# Substitutions in a nanobody against a DUF1652 protein

Target, a DUF1652 domain-containing protein from Pseudomonadaceae: MKRSEHLTVTDIETVLNNSMRSVRSKCRVEADRTLTVQLNYQDEDFTVVGISRDQYRDVQSLRQLGRHLLEEIEATIIMSAMRNNTSLRAKAQAH

Starting nanobody: QVQLQESGGGLVQAGGSLRVSCAASGRLSDDYFMAWFRQAPGKEREFLAAMRWSRFPIYGDSVRGRFTISRDYAKNSVDLQLDGLRPEDTAVYYCAAIDGSLLTRVEDYLVYWGQGTQVTVSS

Folding the sequences together gives this model.
Amino acid sequence: MKRSEHLTVTDIETVLNNSMRSVRSKCRVEADRTLTVQLNYQDEDFTVVGISRDQYRDVQSLRQLGRHLLEEIEATIIMSAMRNNTSLRAKAQAH
Amino acid sequence: QVQLQESGGGLVQAGGSLRVSCAASGRLSDDYFMAWFRQAPGKEREFLAAMRWSRFPIYGDSVRGRFTISRDYAKNSVDLQLDGLRPEDTAVYYCAAIDGSLLTRVEDYLVYWGQGTQVTVSS
């Protein structure tokens, strides 16, 4: 049964948590069948809404979703840390 | 390079709506992440919403359900629809961008900021 295309909310949370190291996720399926994901990363809370059924219907789609969410979170954290038009290149290359 | 300019701020009554826009002067590939932040007097800059081109948006906790980020291809802009405005939403609203193609290269981040647009919500 669970090897089919029907995943529980717990299954969805498990796949996303395994796909996104350092991110804790909680999920719910809304009445309109969209997925809402609440994310905690480095003491920051984020919410993603309106995730369509075809993005969370199976494990492959969920892994892709997890990668995209992590990229968005990382971009957001970088922008939050940078308060002006500044490159991080010099800091990274010092290592 | 990318230059960002915000517009659409102004004075609005509580419960009202505004749409702020961030126009980019430069190449906006599908790899750019665009974001909105705000800063109220005496407070730290707060994340509101972000999206990559054609991807689902991500929202900060404080604005969940009230603000909607979207892209406008014709205007080469990223817009934030502000609904259900409250006096505590009064702030300068800033647009930011980062080239997502550089996220796999730790040393190659470049963040662009706009100058900000003032939103004032009266009670």

The site on the target combined a strand (Asp45 to Val49), the adjoining loop at Ile51, and a helical face running from Leu65 to Arg83. Numbering is sequential along each chain and follows no antibody scheme. All structures and binding effects here were computed and would need confirming by experiment. The starting nanobody served as the first baseline.

## Step 1

The binder received methionine in place of Tyr59, whose backbone hydrogen-bonded to target Thr47, and aspartate in place of Tyr112, which grazed target Asn85. Carrying both, it was predicted to attach far less firmly. No reliable pose emerged, leaving the cause open.

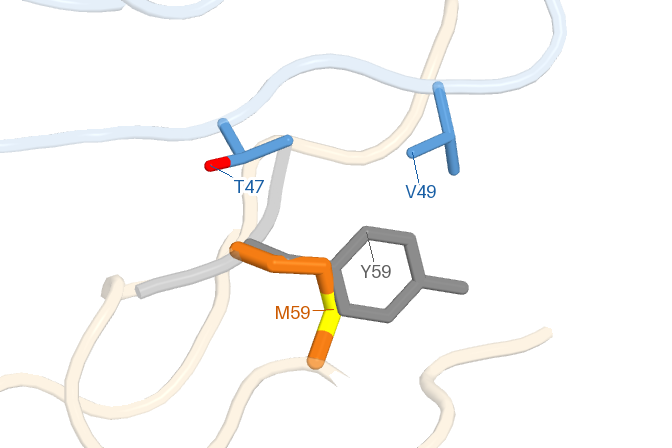
Methionine in place of Tyr59 near target Thr47 and Val49, with the old side chain gray, the new one orange and target residues blue. Each close-up shows one of several predicted models, with close polar atoms joined by dashes; some don't hold up in repeat predictions, and the text doesn't count them.

## Step 2

Isoleucine went in place of Phe56, which packed against target Val48, Gln55, Leu65 and Leu69, and phenylalanine in place of Ile58, which met target Phe46, Val48 and Glu72. Isoleucine also replaced Tyr59, and phenylalanine replaced Leu110, a neighbor of target Ser87. Predicted affinity was much lower. The complex could not be modelled confidently, and no single substitution could be blamed.

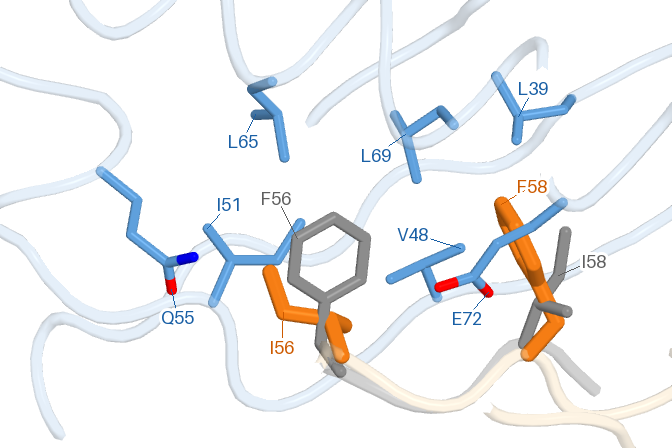
Isoleucine at 56 and phenylalanine at 58, laid onto the baseline pose near target Val48, Leu69 and Glu72.

## Step 3

Valine went in place of Ile58, and isoleucine in place of Glu107, which lay against target Arg89. The prediction was looser binding, again without a dependable pose. The shorter valine may have underfilled the space beside target Phe46 and Val48.

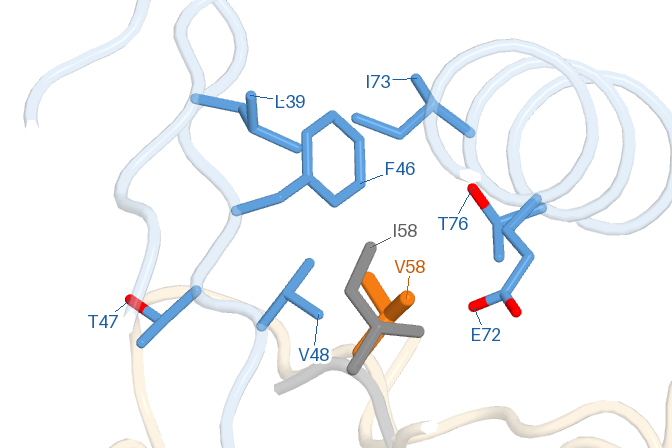
Valine in place of Ile58 near target Phe46, Val48 and Glu72.

## Step 4

Leucine went in place of Phe33, which contacted target Glu71, Glu72 and Ala75, and glutamine in place of Leu110, beside target Ser87. Serine replaced Asp31 and valine replaced Gly100, neither of which had a steady contact. The binder was predicted to attach more firmly, and this became the baseline.

Leu33 kept only target Glu72, Val100 brushed Glu71 and Ala75, and Ser31 and Gln110 had no lasting partners. Binder Arg52 gained a salt bridge to target Glu72, and Pro57 a backbone hydrogen bond to target Val49. These may have outweighed losses at target Ile78, Asn84 and Leu88, though no substitution could be credited alone.

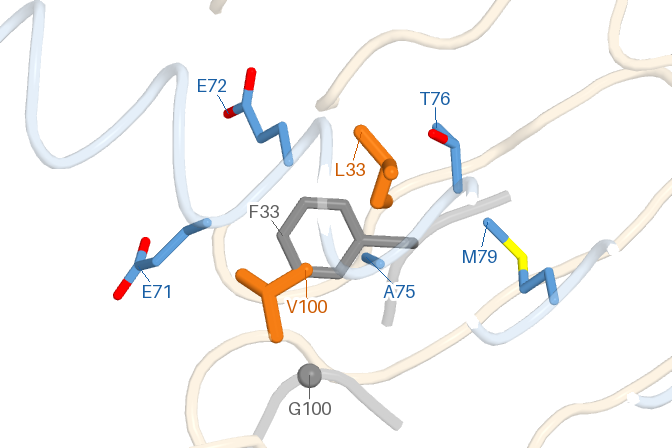
Leucine at 33 and valine at 100 near target Glu71, Glu72 and Ala75.

## Step 5

Proline went in place of Arg55, which hydrogen-bonded to target His68, and leucine in place of Phe56. Computed affinity was lower. Pro55 made no steady contact, Leu56 reached only target Val48 and Ile51, and the backbone bond to target Val49 disappeared. Either substitution could have unsettled this part of CDR2.

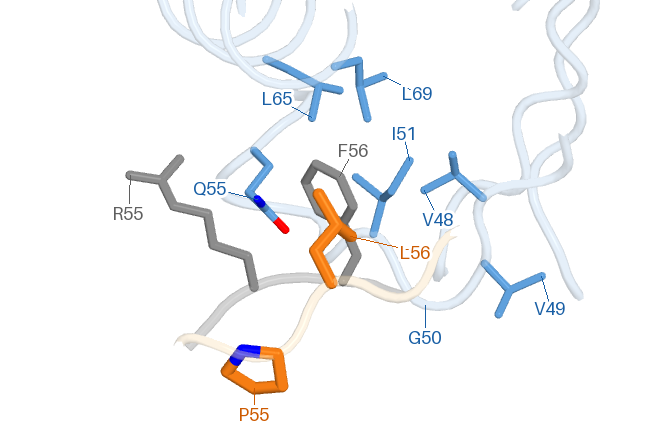
Proline at 55 and leucine at 56 near target Val48, Val49 and Ile51.

## Step 6

Valines went in place of Phe56 and of Arg52, which bridged to target Glu71 and Glu72. Aspartate replaced Tyr59, by now also resting on target Val49, and phenylalanine replaced Ala96, which skimmed target Met79. Modelled binding was far looser, with no trustworthy pose. Losing a polar partner for the glutamates was one possible cause among several.

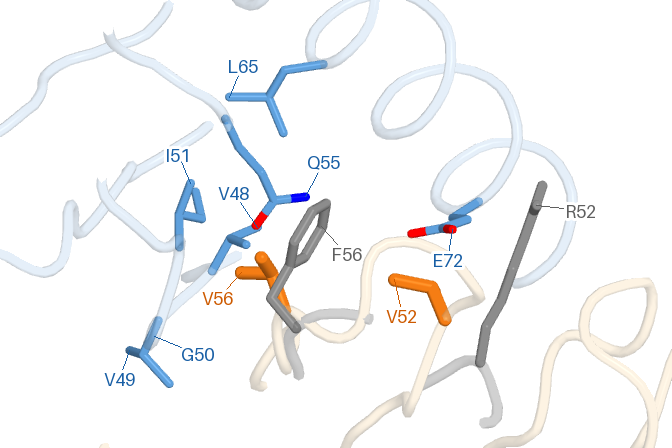
Valines at 52 and 56, laid onto the baseline pose near target Val48, Ile51 and Glu72.

## Step 7

Alanine went in place of Ile58 and asparagine in place of Tyr59, both of which lay along the target strand. The binder was expected to attach much less firmly and found no convincing pose. Removing so much nonpolar surface probably weakened the packing that supported the backbone pairing.

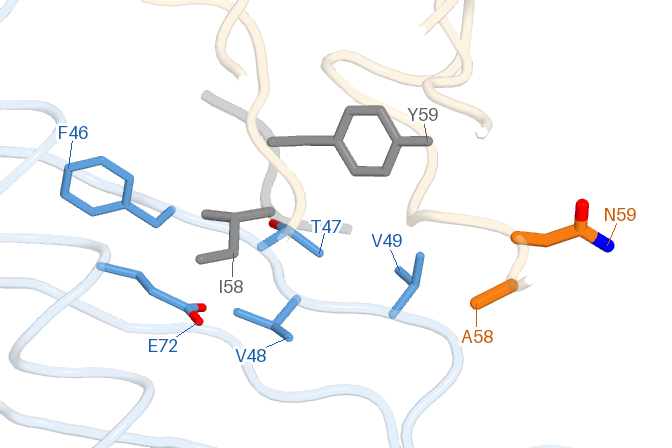
Alanine at 58 and asparagine at 59, laid onto the baseline pose near target Phe46 to Val49.

## Step 8

Alanine went in place of Pro57, which packed against target Val49 and bonded to its backbone. Predicted affinity was higher, and the substitution joined the baseline. Ala57 kept the hydrogen bond without the packing, and binder Phe56 gained target Glu72, while some contacts with target Asp45, Thr47 and His68 lapsed. Removing proline's ring may have let the backbone settle more comfortably against the strand.

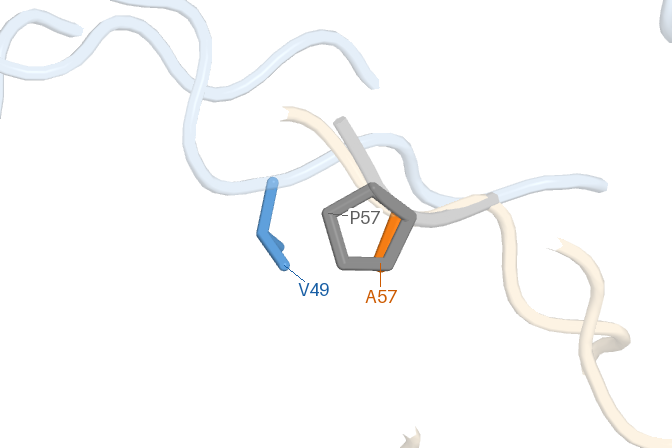
Alanine in place of Pro57 beside target Val49.

## Step 9

Tyrosine went in place of Arg52, now salt-bridged to target Glu72 alone. The prediction was much looser binding. Tyr52 still packed against Glu72 but formed neither a salt bridge nor a hydrogen bond, suggesting that this carboxylate needed a well-placed polar partner.

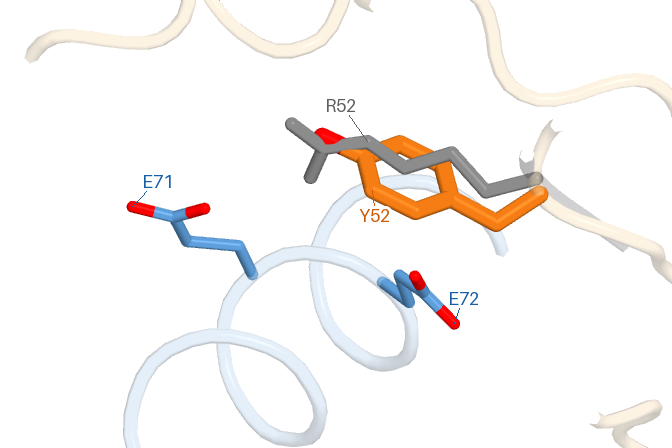
Tyrosine in place of Arg52 near target Glu71 and Glu72.

## Step 10

Leucine went in place of Phe56, which spanned the target patch from Val48 and Ile51 to Leu65 and Leu69. Isoleucine replaced Val111, which touched target Met79 and Met82. The binder was predicted to attach less firmly. Leu56 retained target Val48, Ile51 and Leu69, and Ile111 only Met79, so either might have fitted less well.

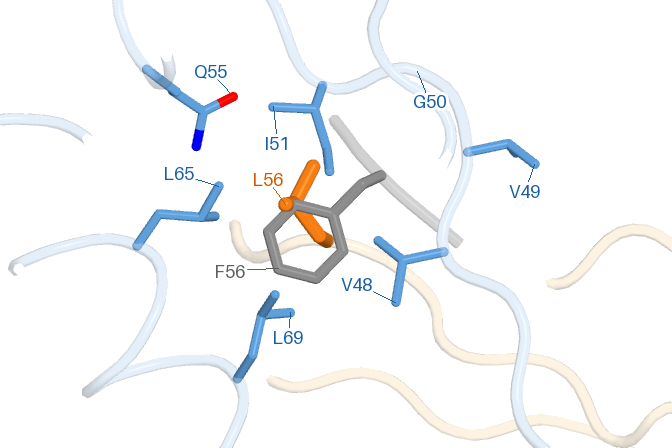
Leucine in place of Phe56 near target Val48, Ile51 and Leu69.

## Step 11

Asparagine went in place of Arg52, the partner of target Glu72, and phenylalanine in place of Tyr109, which contacted target Ile78 and Met82. Computed affinity was about unchanged, and the baseline stood. Phe109 kept Ile78, and Asn52 hydrogen-bonded to Glu72. A neutral donor could apparently stand in for the positive charge, at least in this pairing.

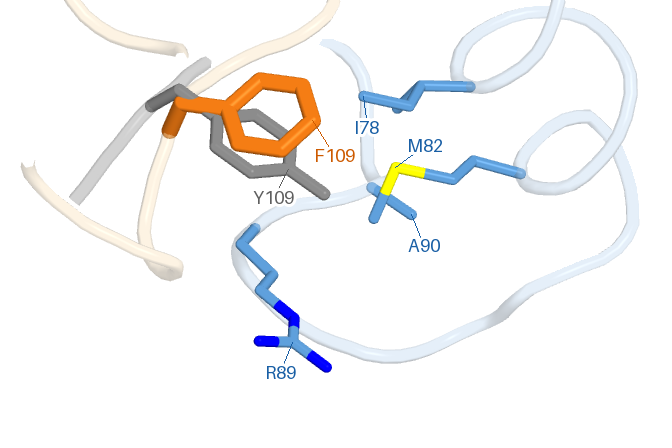
Phenylalanine in place of Tyr109 near target Ile78 and Met82.

## Step 12

Lysine went in place of Arg55 and serine in place of Asp108, which only grazed target Ser52 and Lys91, respectively. Leucine also replaced Phe56, and phenylalanine replaced Ile58. Modelled binding was far looser. Lys55 had no steady partner, Ser108 met target Arg89, and Leu56 held only target Val48 and Ile51. Phe58 kept isoleucine's partners, so the contacts did not fully explain the size of the drop.

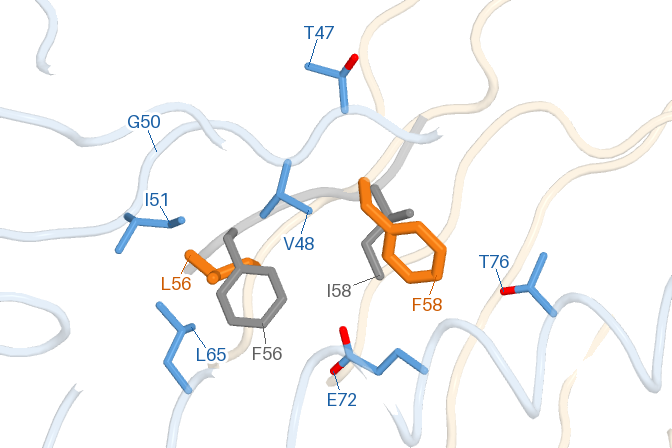
Leucine at 56 and phenylalanine at 58 near target Val48, Ile51 and Glu72.

## Step 13

Leucine went in place of Phe56 on its own. The binder was expected to attach less firmly. Leu56 touched target Val48, Ile51 and Gln55 but missed Leu65 and Leu69, and binder Ala57 lost its bond to target Val49. Leucine seemed to suit the local geometry poorly, which may have contributed to steps 5, 10 and 12.

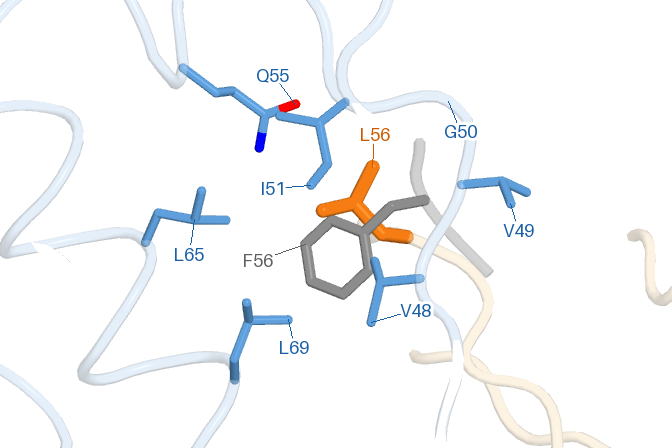
Leucine in place of Phe56 near target Val48, Val49, Ile51 and Gln55.

## Step 14

Tryptophan went in place of Arg55 and lysine in place of Asp108, both only lightly engaged with the target. Predicted affinity stayed about level, and neither was kept. Trp55 lay against target His68, while Lys108 had no steady contact. Tolerance of such different chemistry suggested that both positions were peripheral.

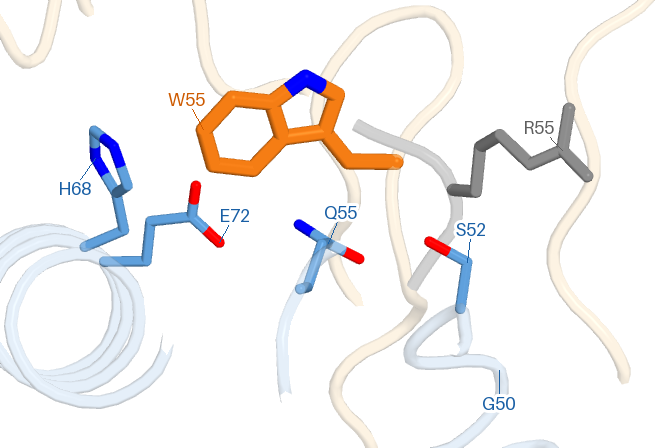
Tryptophan in place of Arg55 near target Ser52 and His68.

## Step 15

Isoleucine went in place of Phe56, with its broad hydrophobic contacts, and leucine in place of Val106, which had no steady contact. The prediction was tighter binding, and the pair entered the baseline.

Ile56 touched only target Ile51, and Leu106 stayed out of contact. Elsewhere, binder Asp61 gained a backbone bond to target Asp45, while Val100 packed against target Glu71 and Thr104 hydrogen-bonded to it. Isoleucine's branching favors extended backbones and may have helped the strand pairing, but step 2 also contained it, and neither substitution was tested alone.

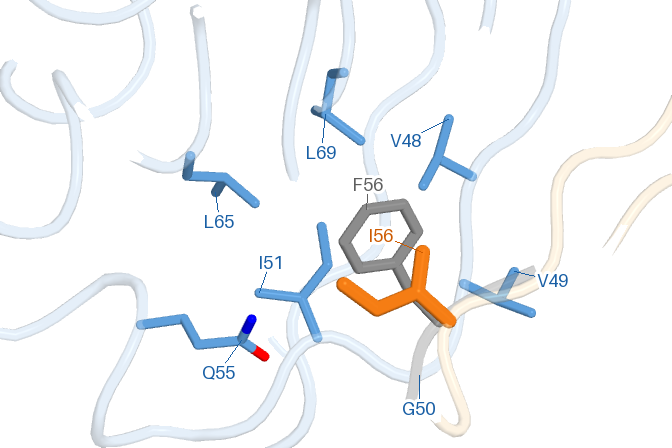
Isoleucine in place of Phe56 near target Val48, Ile51 and Leu69.

## Step 16

Asparagines went in place of Tyr59, on the target strand, and Leu33, against target Glu72. Tryptophan replaced Leu103, which touched target Ala75 and Ile78, and tyrosine replaced Thr104, bonded to target Glu71. The binder was predicted to attach far less firmly. With no credible pose, lost packing could not be distinguished from crowding by the new rings.

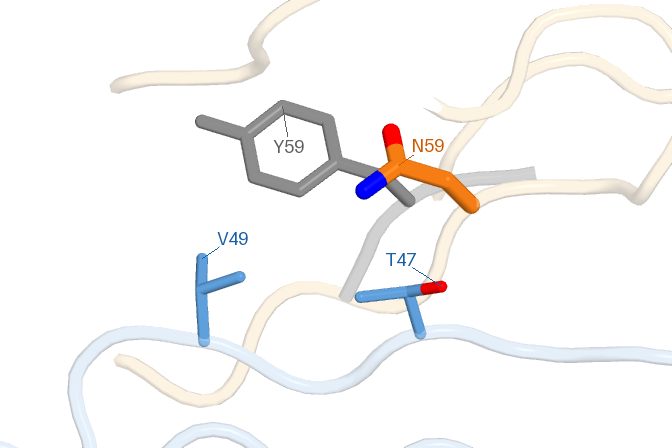
Asparagine in place of Tyr59 near target Thr47 and Val49.

## Step 17

Isoleucine went in place of Leu33, phenylalanine in place of Ile56, and glycine in place of Val100, residues that touched target Glu72, Ile51 and Glu71, respectively. Glutamate replaced Asp99, which had no steady contact. Computed affinity was much lower.

Ile33 kept its partner and Phe56 regained broad packing, but Glu99 and Gly100 held nothing. The pose shifted, separating binder Ile58, Leu103 and Thr104 from target Ile73, Ile78 and Glu71. Glycine may have loosened CDR3, although its effect was not isolated.

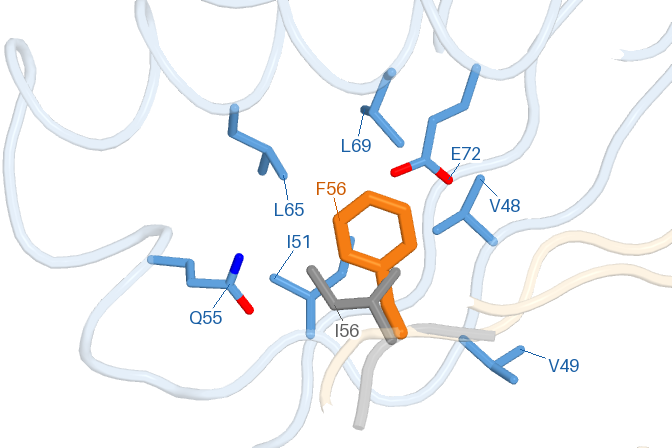
Phenylalanine in place of Ile56 near target Val48, Ile51, Leu65 and Leu69.

## What the target wanted

The best design came from step 15 and carried Ser31, Leu33, Ile56, Ala57, Val100, Leu106 and Gln110. It had a confidently modelled interface and was predicted to bind far better than the start.

Final nanobody: QVQLQESGGGLVQAGGSLRVSCAASGRLSDSYLMAWFRQAPGKEREFLAAMRWSRIAIYGDSVRGRFTISRDYAKNSVDLQLDGLRPEDTAVYYCAAIDVSLLTRLEDYQVYWGQGTQVTVSS

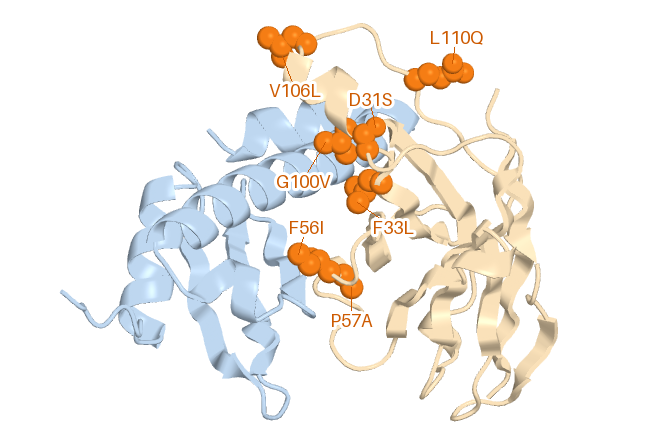
The final complex, with the target pale blue, the binder pale orange and side chains that differ from the start as orange spheres.

Along the target strand, the predictions favored backbone pairing from binder positions 57, 59 and 61, with alanine over proline at 57. They favored keeping hydrophobic Ile58 and aromatic Tyr59, since every variant replacing either fared worse, though always alongside other substitutions. At 56, the best design had isoleucine, while leucine was unfavorable. Broader contact there did not guarantee better predicted binding.

On the helix, the predictions favored polar partners for the target's glutamates: arginine, or possibly asparagine, at 52 for Glu72, and Thr104 for Glu71, with nonpolar Leu33 and Val100 alongside. Binder Phe37, Phe47, Ile98, Leu103, Tyr109, Val111 and Trp113 covered the largely hydrophobic surface around target Thr76, Ile78, Met79 and Met82, though most were never varied. The predictions argued against tyrosine at 52, leucine at 56, and combinations that stripped the packing from 58 and 59.